# Fitting a nanobody to a surface of mixed charge and hydrophobicity

A surface that mixes charged and hydrophobic side chains poses two chemical problems at once. A binder has to cover the nonpolar groups closely, yet every charge that it strips of water needs a new polar partner. The site considered here, on a putative pterin-4-alpha-carbinolamine dehydratase, was of this kind: a loop rich in glutamate and leucine lay beside strands bearing acidic, basic and nonpolar residues.

Target sequence: MNRLSASERQAALRELPGWLELEEREAIGRSYQFKDFSEAFGFMTRVALAAEKADHHPEWRNVYRTVDVVLTTHDAGGVTERDVKLAKAMDAIAERCGAR

The binder was a nanobody (VHH) of 124 residues.

Starting sequence: QWQLVESGGGLVQAGGSLRLSCTASGRTSSIKAMGWYRQTAGNEREWVAYIERDGSTDYADSVKGRFTISRDNAKNTVYLQMNSLKPEDTAVYYCAAYLFSLRWGLGRPGVLSWGQGTPVTVSS

Predicted starting complex, target first:
């Protein structure tokens, strides 16, 4: 699995408007806010199924209606297409769950 | 994506005061928290204080009661008012902007940007 170049990451991030590169990690991140805990947990449940199918999993945590997410590919030492694909799936799921 | 500009450092005698400021530009709506770190030569950066978007604050034990962090949302600026300064407060002070709330113990997981640093020297 190949780490994306800086230009490839920038191109991918143009399609991921809520995602940002992290300064001290080779990673991208996003914070989602939902109406309540039920929506946040529903989002995480749907993402967990997508992540398991893709065999690629986020670093994340939930407090009440907030879900904070970091995506990176450990074996590649950085961001890969697997991170980009999962981020896109997460955004689509989050929109259906009413995220901001 | 972000730019942070610090100012306000300088030379001050022990017991004195300084006010640091840090102005953020860029996609500031993505910033959930801002904070200050400090660093002495040969050591890792030490966390000093942070302020959440909702105004909640927290401080390192070594500065509680002496330092106050605040924000001016209209100027996208955070301030660190440093009172009762001690020689051990001598350091380069760095502003940081964070993607995630820091209340929940994620360490440094969401740093979006650091400033260039503003030196503070407290003489005895």

Residues are numbered sequentially along each chain, without an antibody numbering scheme. All structures and changes in binding were computed, and none was measured. Each trial mutated the parent sequence, meaning the best design up to that point, within its complementarity-determining regions (CDRs). The starting design could not be placed reliably on the target, so its contacts were unknown.

## Trial 1: Leu99Ala

Leu99, in CDR3, had no established contacts and was shortened to alanine. The variant was predicted to bind less strongly than the parent sequence, which was kept. Its position on the target was also uncertain, but the loss of three side-chain carbons may have removed useful hydrophobic surface.

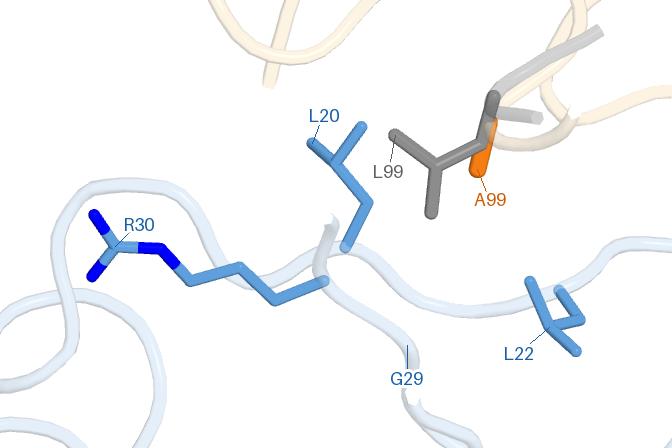
Leu99Ala is shown with the old side chain in gray, the new one in orange, and target Leu20, Leu22, Gly29 and Arg30 in blue. Each close-up shows one of several predicted models, with close polar atoms joined by dashes; the discussion ignores those that don't recur across predictions.

## Trial 2: Arg27Phe

In CDR1, Arg27, whose partners were unknown, became phenylalanine. The mutation was evaluated for its effect on binding, and the prediction was unfavorable. No dependable pose emerged. An aromatic ring lacks arginine's charge and hydrogen-bond donors, and either could have been missed.

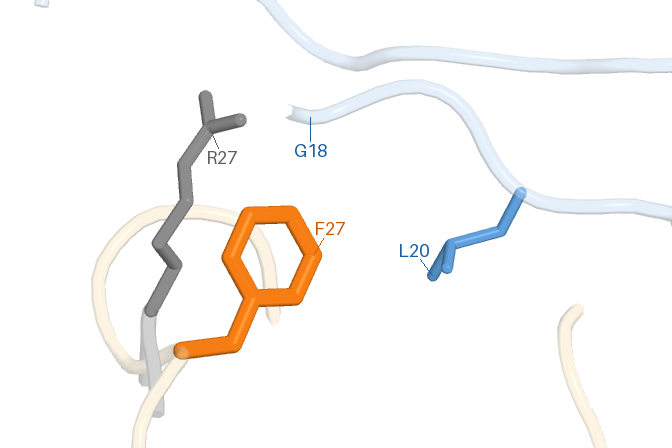
Arg27Phe is shown with target Gly18 and Leu20, the old binder superimposed on the new pose.

## Trial 3: Phe100Leu and Leu106Asp

Two CDR3 residues without assigned contacts changed together, Phe100 to leucine and Leu106 to aspartate. Interaction with the target was predicted to be disfavored. The complex remained unresolved. Both mutations reduced the loop's nonpolar surface, a possible cause, but their effects could not be separated.

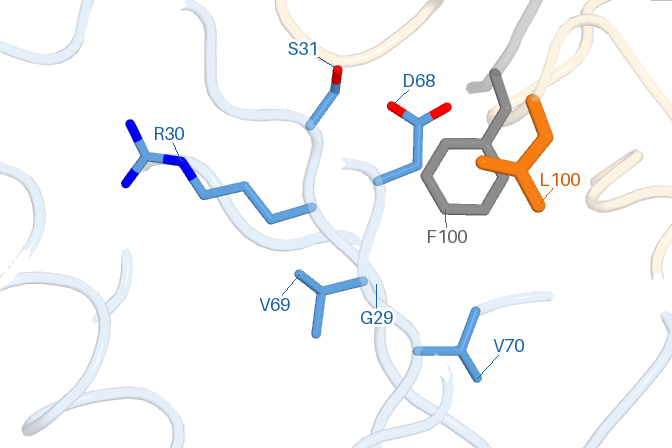
Phe100Leu is shown with target Gly29 to Ser31 and Asp68 to Val70.

## Trial 4: Phe100Tyr

Phe100 alone was replaced by tyrosine, which kept the ring and added a hydroxyl. This variant was expected to bind more weakly than the parent sequence. There was no trustworthy structure to explain why, although such a loss would fit a ring whose surroundings left no room or partner for a polar tip.

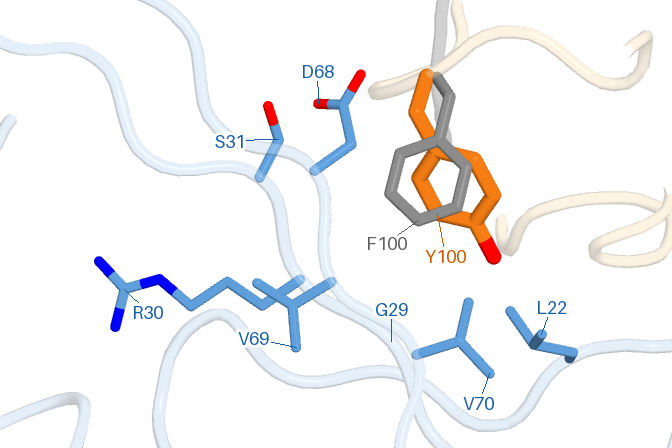
Phe100Tyr is shown with target residues including Leu22, Gly29, Asp68 and Val70.

## Trial 5: Phe100Tyr and Gly110Leu

The same tyrosine was paired with leucine in place of Gly110, another CDR3 residue with no known partner. The computed effect on binding was unfavorable, and the binding mode stayed uncertain. Since Phe100Tyr had been unfavorable alone, the simplest reading was that the leucine failed to compensate for it.

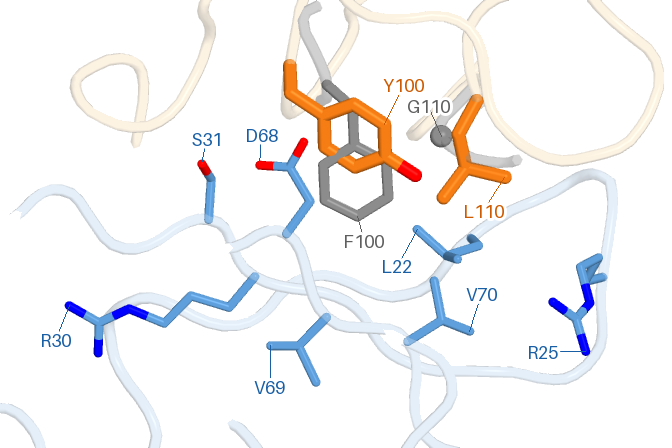
Phe100Tyr and Gly110Leu are shown with target residues including Leu22, Arg25, Asp68 and Val70.

## Trial 6: Leu112Asn

Leu112, near the end of CDR3 and without defined contacts, became asparagine, which is similar in size but polar. Under this mutation, the modelled interaction was disfavored. No contacts could be assigned, but the similarity in size suggested that the position needed hydrophobic character.

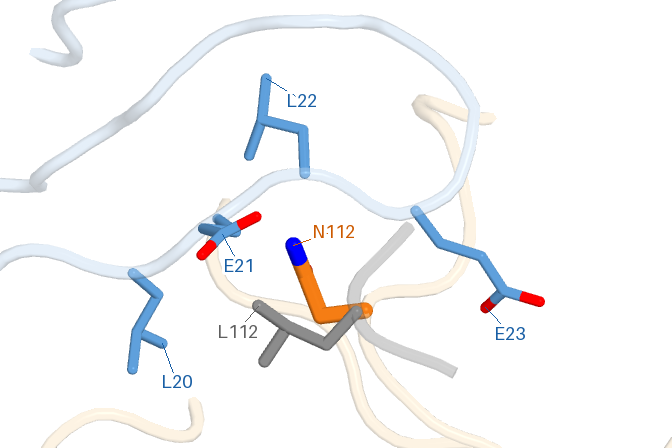
Leu112Asn is shown with target Leu20, Glu21, Leu22 and Glu23.

## Trial 7: Arg27Glu and Phe100Asn

This trial reversed the charge of Arg27 in CDR1 and exchanged the ring of Phe100 in CDR3 for a small amide. Predicted binding was weaker than that of the parent sequence. Neither design had a reliable pose. Both positions had already fared poorly when mutated singly, so either change might have been responsible.

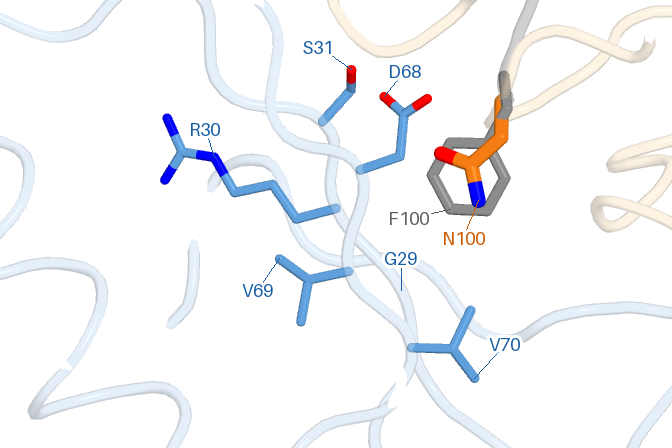
Phe100Asn is shown with target Gly29 to Ser31 and Asp68 to Val70.

## Trial 8: Arg103Leu and Leu106Asp

In the middle of CDR3, where contacts were likewise undefined, Arg103 became leucine and Leu106 became aspartate. The prediction for the pair was unfavorable. Together they made the loop more negative, which might suit a glutamate-rich site poorly, though no firm pose supported that explanation.

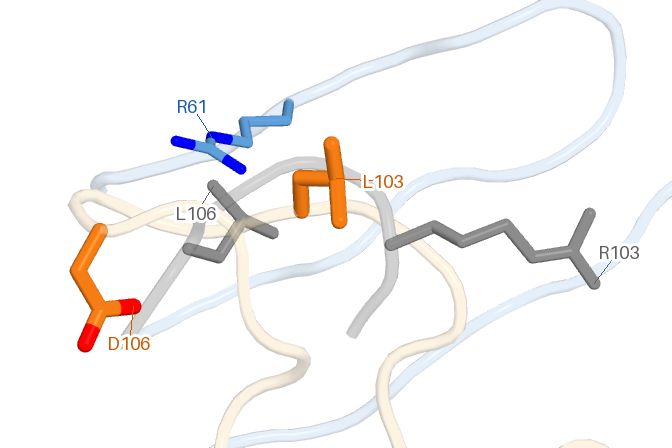
Arg103Leu and Leu106Asp are shown with target Arg61, the old binder superimposed on the new pose.

## Trial 9: Gly110Phe

Gly110 in CDR3, with no known target contact, was given a phenylalanine side chain. Interaction with the target was predicted to be essentially unaffected, and the mutation was not carried forward. The placement remained unclear, but the position appeared to tolerate bulk without profiting from it.

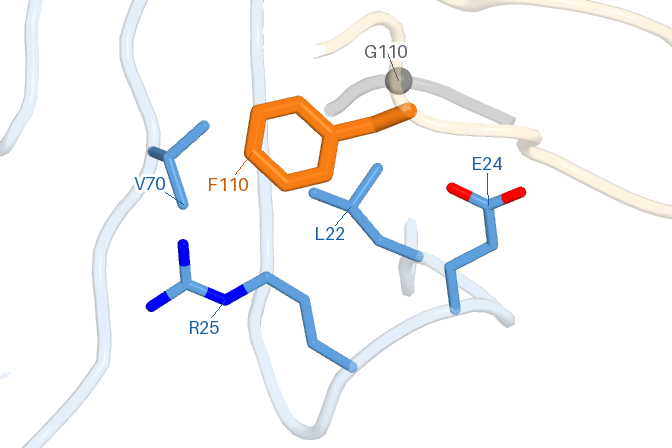
Gly110Phe is shown with target Leu22, Glu24, Arg25 and Val70.

## Trial 10: Leu99Ile

Leu99 in CDR3 was exchanged for its isomer, isoleucine, which branches closer to the backbone. The variant was computed to bind about as strongly as the parent sequence, which was retained. Contacts were unknown for both. Set beside the loss with alanine, this suggested that nonpolar volume mattered more here than exact shape.

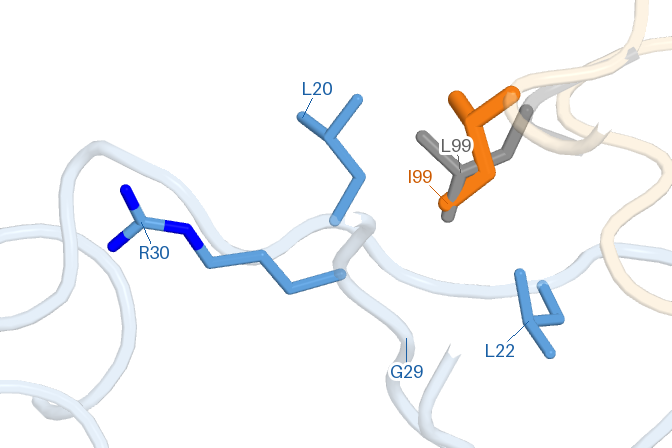
Leu99Ile is shown with target Leu20, Leu22, Gly29 and Arg30.

## Trial 11: Lys32His and Phe100Leu

Lys32 in CDR1 became histidine and Phe100 in CDR3 became leucine, neither having an established partner. Their predicted effect on binding was unfavorable, and the pose was still indeterminate. Histidine is shorter than lysine and mostly uncharged, while leucine lacks a flat aromatic face. Either difference could have contributed.

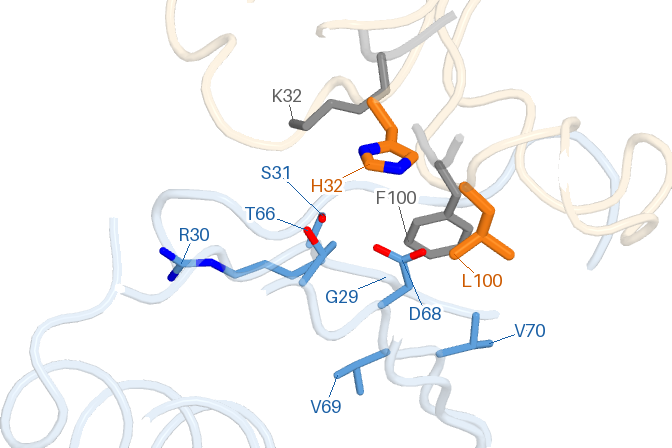
Lys32His and Phe100Leu are shown with target residues including Ser31, Thr66, Asp68 and Val70.

## Trial 12: Arg108His and Val111Asn

Arg108 and Val111, CDR3 residues with unassigned contacts, became histidine and asparagine respectively. With these mutations, interaction was expected to be disfavored, so the starting design remained the parent sequence. Lost charge or lost hydrophobicity may have been the cause, but the model was too uncertain to tell.

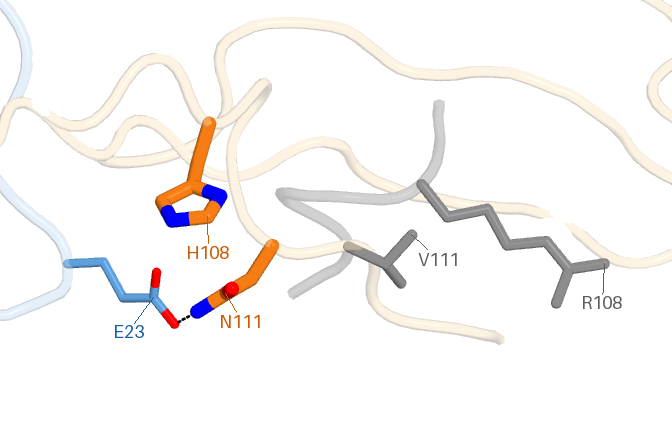
Arg108His and Val111Asn are shown with target Glu23, the old binder superimposed on the new pose.

## Trial 13: Pro109Lys

Pro109 in CDR3, with no established contacts, was replaced by lysine. The variant was predicted to bind far more strongly than the parent sequence and took its place.

The nanobody could now be positioned on the target. Lys109 only grazed target Leu22, Glu24 and Arg25, too little to explain so large a gain. Proline restricts backbone geometry and lacks an amide hydrogen, so its removal may have let CDR3 adopt a better-fitting shape. A positive charge near the acidic target loop might also have helped.

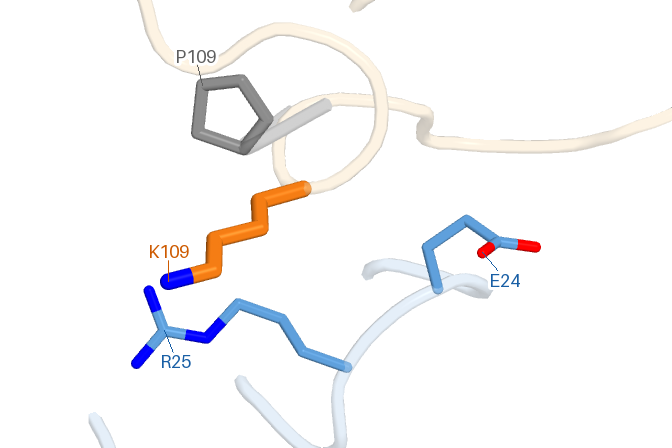
Pro109Lys is shown with target Glu24 and Arg25, the old binder superimposed on the new pose.

## Trial 14: Arg27Gln

In the new parent sequence, Arg27 of CDR1 hydrogen-bonded to the backbone of target Pro17 and lay against target Leu20. Its mutation to glutamine was evaluated, and the prediction was strongly unfavorable. Gln27 kept no consistent contact with the target. Although glutamine can donate hydrogen bonds, it is shorter and uncharged, and it probably could not reach the same partners.

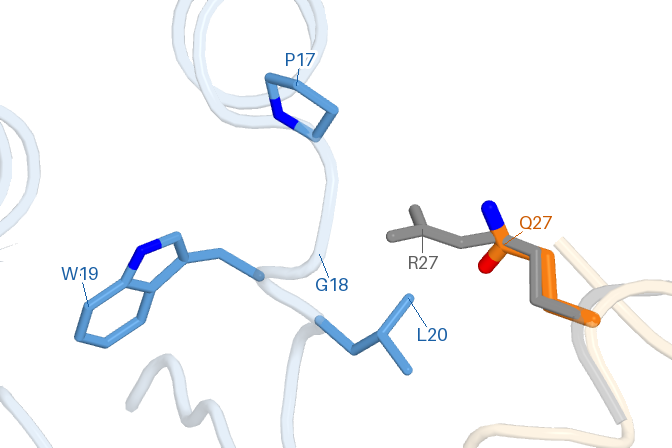
Arg27Gln is shown with target Pro17, Gly18, Trp19 and Leu20.

## Trial 15: Arg27Thr

The same arginine, with its contacts to target Pro17 and Leu20, was changed to the small, branched threonine. Interaction was predicted to be disfavored, and the parent sequence stood. Thr27 also failed to engage the target steadily. The results with phenylalanine, glutamine and threonine all fitted a need for arginine's long reach and charged tip, although the contacts did not explain why threonine cost less than glutamine.

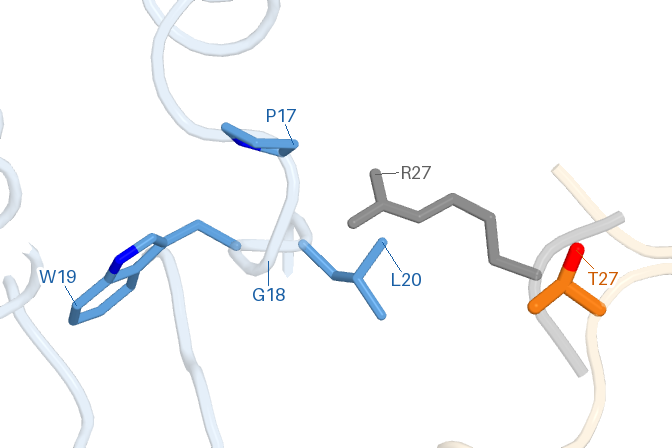
Arg27Thr is shown with target Pro17, Gly18, Trp19 and Leu20.

## Trial 16: Arg103Tyr and Ser113Phe

Two aromatic residues entered CDR3. Tyrosine replaced Arg103, which had brushed target Arg61, and phenylalanine replaced Ser113, which had lightly touched target Glu23. The variant was predicted to bind far less strongly than the parent sequence and was dropped.

It no longer had a well-defined position on the target. One or both rings may have disturbed the conformation of CDR3, since a residue with little direct contact can still help to shape a loop.

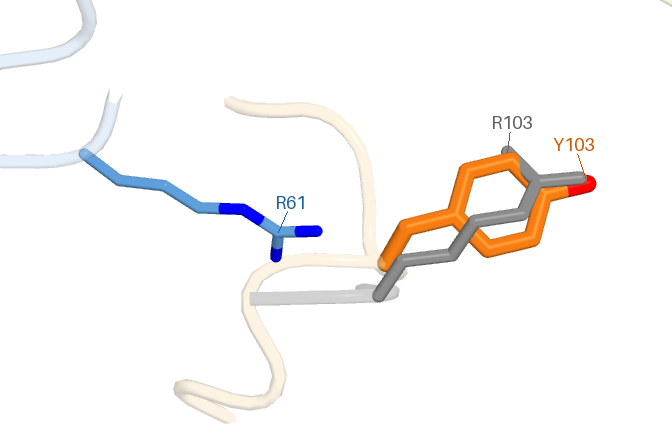
Arg103Tyr is shown with target Arg61.

## Trial 17: Lys32Arg

Lys32 in CDR1, which hydrogen-bonded to target Ser31, became arginine. The computed effect on binding was favorable, and the mutation joined Pro109Lys in the parent sequence.

Arg32 preserved the bond to target Ser31 and added a salt bridge to target Asp68. Both side chains are positive, so the gain probably came from geometry. Arginine's guanidinium group extends farther than lysine's amine and spreads its donors across a plane, which could let it serve both partners.

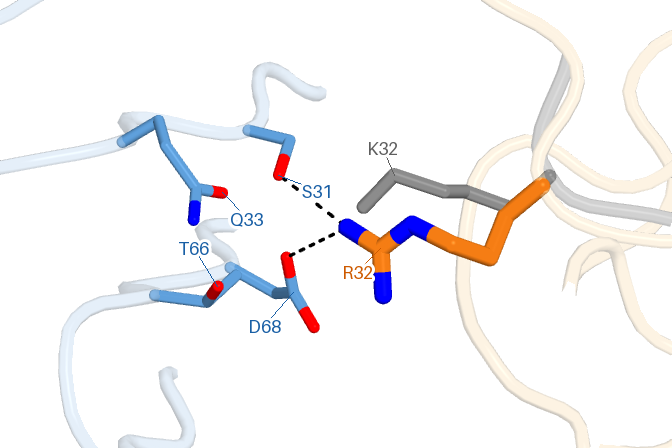
Lys32Arg is shown with target Ser31, Gln33, Thr66 and Asp68.

## Trial 18: Ser30Tyr and Leu112Phe

Ser30 in CDR1, in marginal contact with target Leu20, became tyrosine. Leu112 in CDR3, which rested against that same leucine, became phenylalanine. Under this pair, interaction was predicted to be favored, and both mutations were carried forward.

Tyr30 lay against target Gly18 and Leu20, while Phe112 maintained the contact with Leu20. Glycine leaves the backbone accessible to a flat ring, and the two aromatics may have covered this nonpolar patch more fully. That would agree with the earlier loss on making position 112 polar. Neither mutation was tried alone, so the gain belonged to the pair.

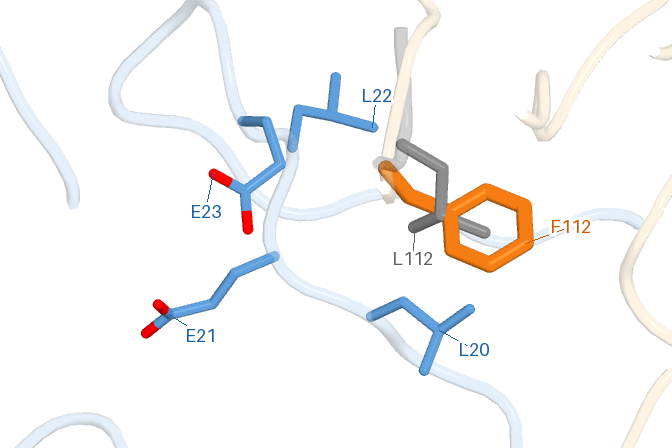
Leu112Phe is shown with target Leu20, Glu21, Leu22 and Glu23.

## The resulting design

The best design carried Ser30Tyr, Lys32Arg, Pro109Lys and Leu112Phe. It was predicted to bind far better than the starting nanobody, and its interface was modelled with confidence.

Final sequence: QWQLVESGGGLVQAGGSLRLSCTASGRTSYIRAMGWYRQTAGNEREWVAYIERDGSTDYADSVKGRFTISRDNAKNTVYLQMNSLKPEDTAVYYCAAYLFSLRWGLGRKGVFSWGQGTPVTVSS

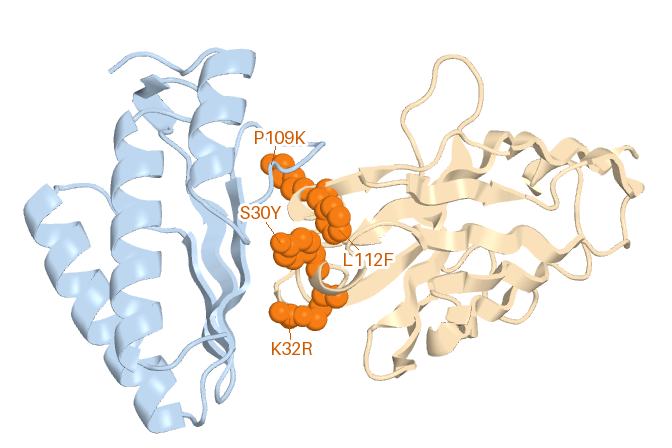
The whole final complex is shown with the target in pale blue, the binder in pale orange, and the side chains that differ from the start as orange spheres.

## What this target wants from a binder

The predictions favored hydrophobic and aromatic side chains across both the loop and the strands. Binder Tyr30 and Phe112 covered target Leu20, while binder Leu99 met target Leu22 and Gly29, with isoleucine a comparable choice in the starting design. On the strands, binder Phe100 lay against target Gly29, Asp68 and Val70. Binder Trp104, which was never mutated, spanned target Glu59 to Arg61, Asp68 and Val70.

They also favored long, positive side chains opposite the target's carboxylates. Binder Arg32 engaged target Ser31 and Asp68, and binder Arg108 formed a salt bridge with target Glu24. The acidic loop was further held by a backbone-to-backbone hydrogen bond between binder Val111 and target Glu23, and by the binder's framework Trp114, which rested on target Glu23 and Glu24 and hydrogen-bonded to the latter.

Two other binder positions mattered without being among the main final contacts. Lysine was strongly preferred to proline at 109, perhaps through loop shape, and arginine outperformed every replacement tried at 27.

The predictions argued against shrinking Leu99, adding a hydroxyl to Phe100 or making position 112 polar. They also disfavored the combinations that put aspartate at 106, removed the ring at 100, replaced Arg108 and Val111 together, or placed aromatics at both 103 and 113, although the individual mutations in those pairs were never isolated.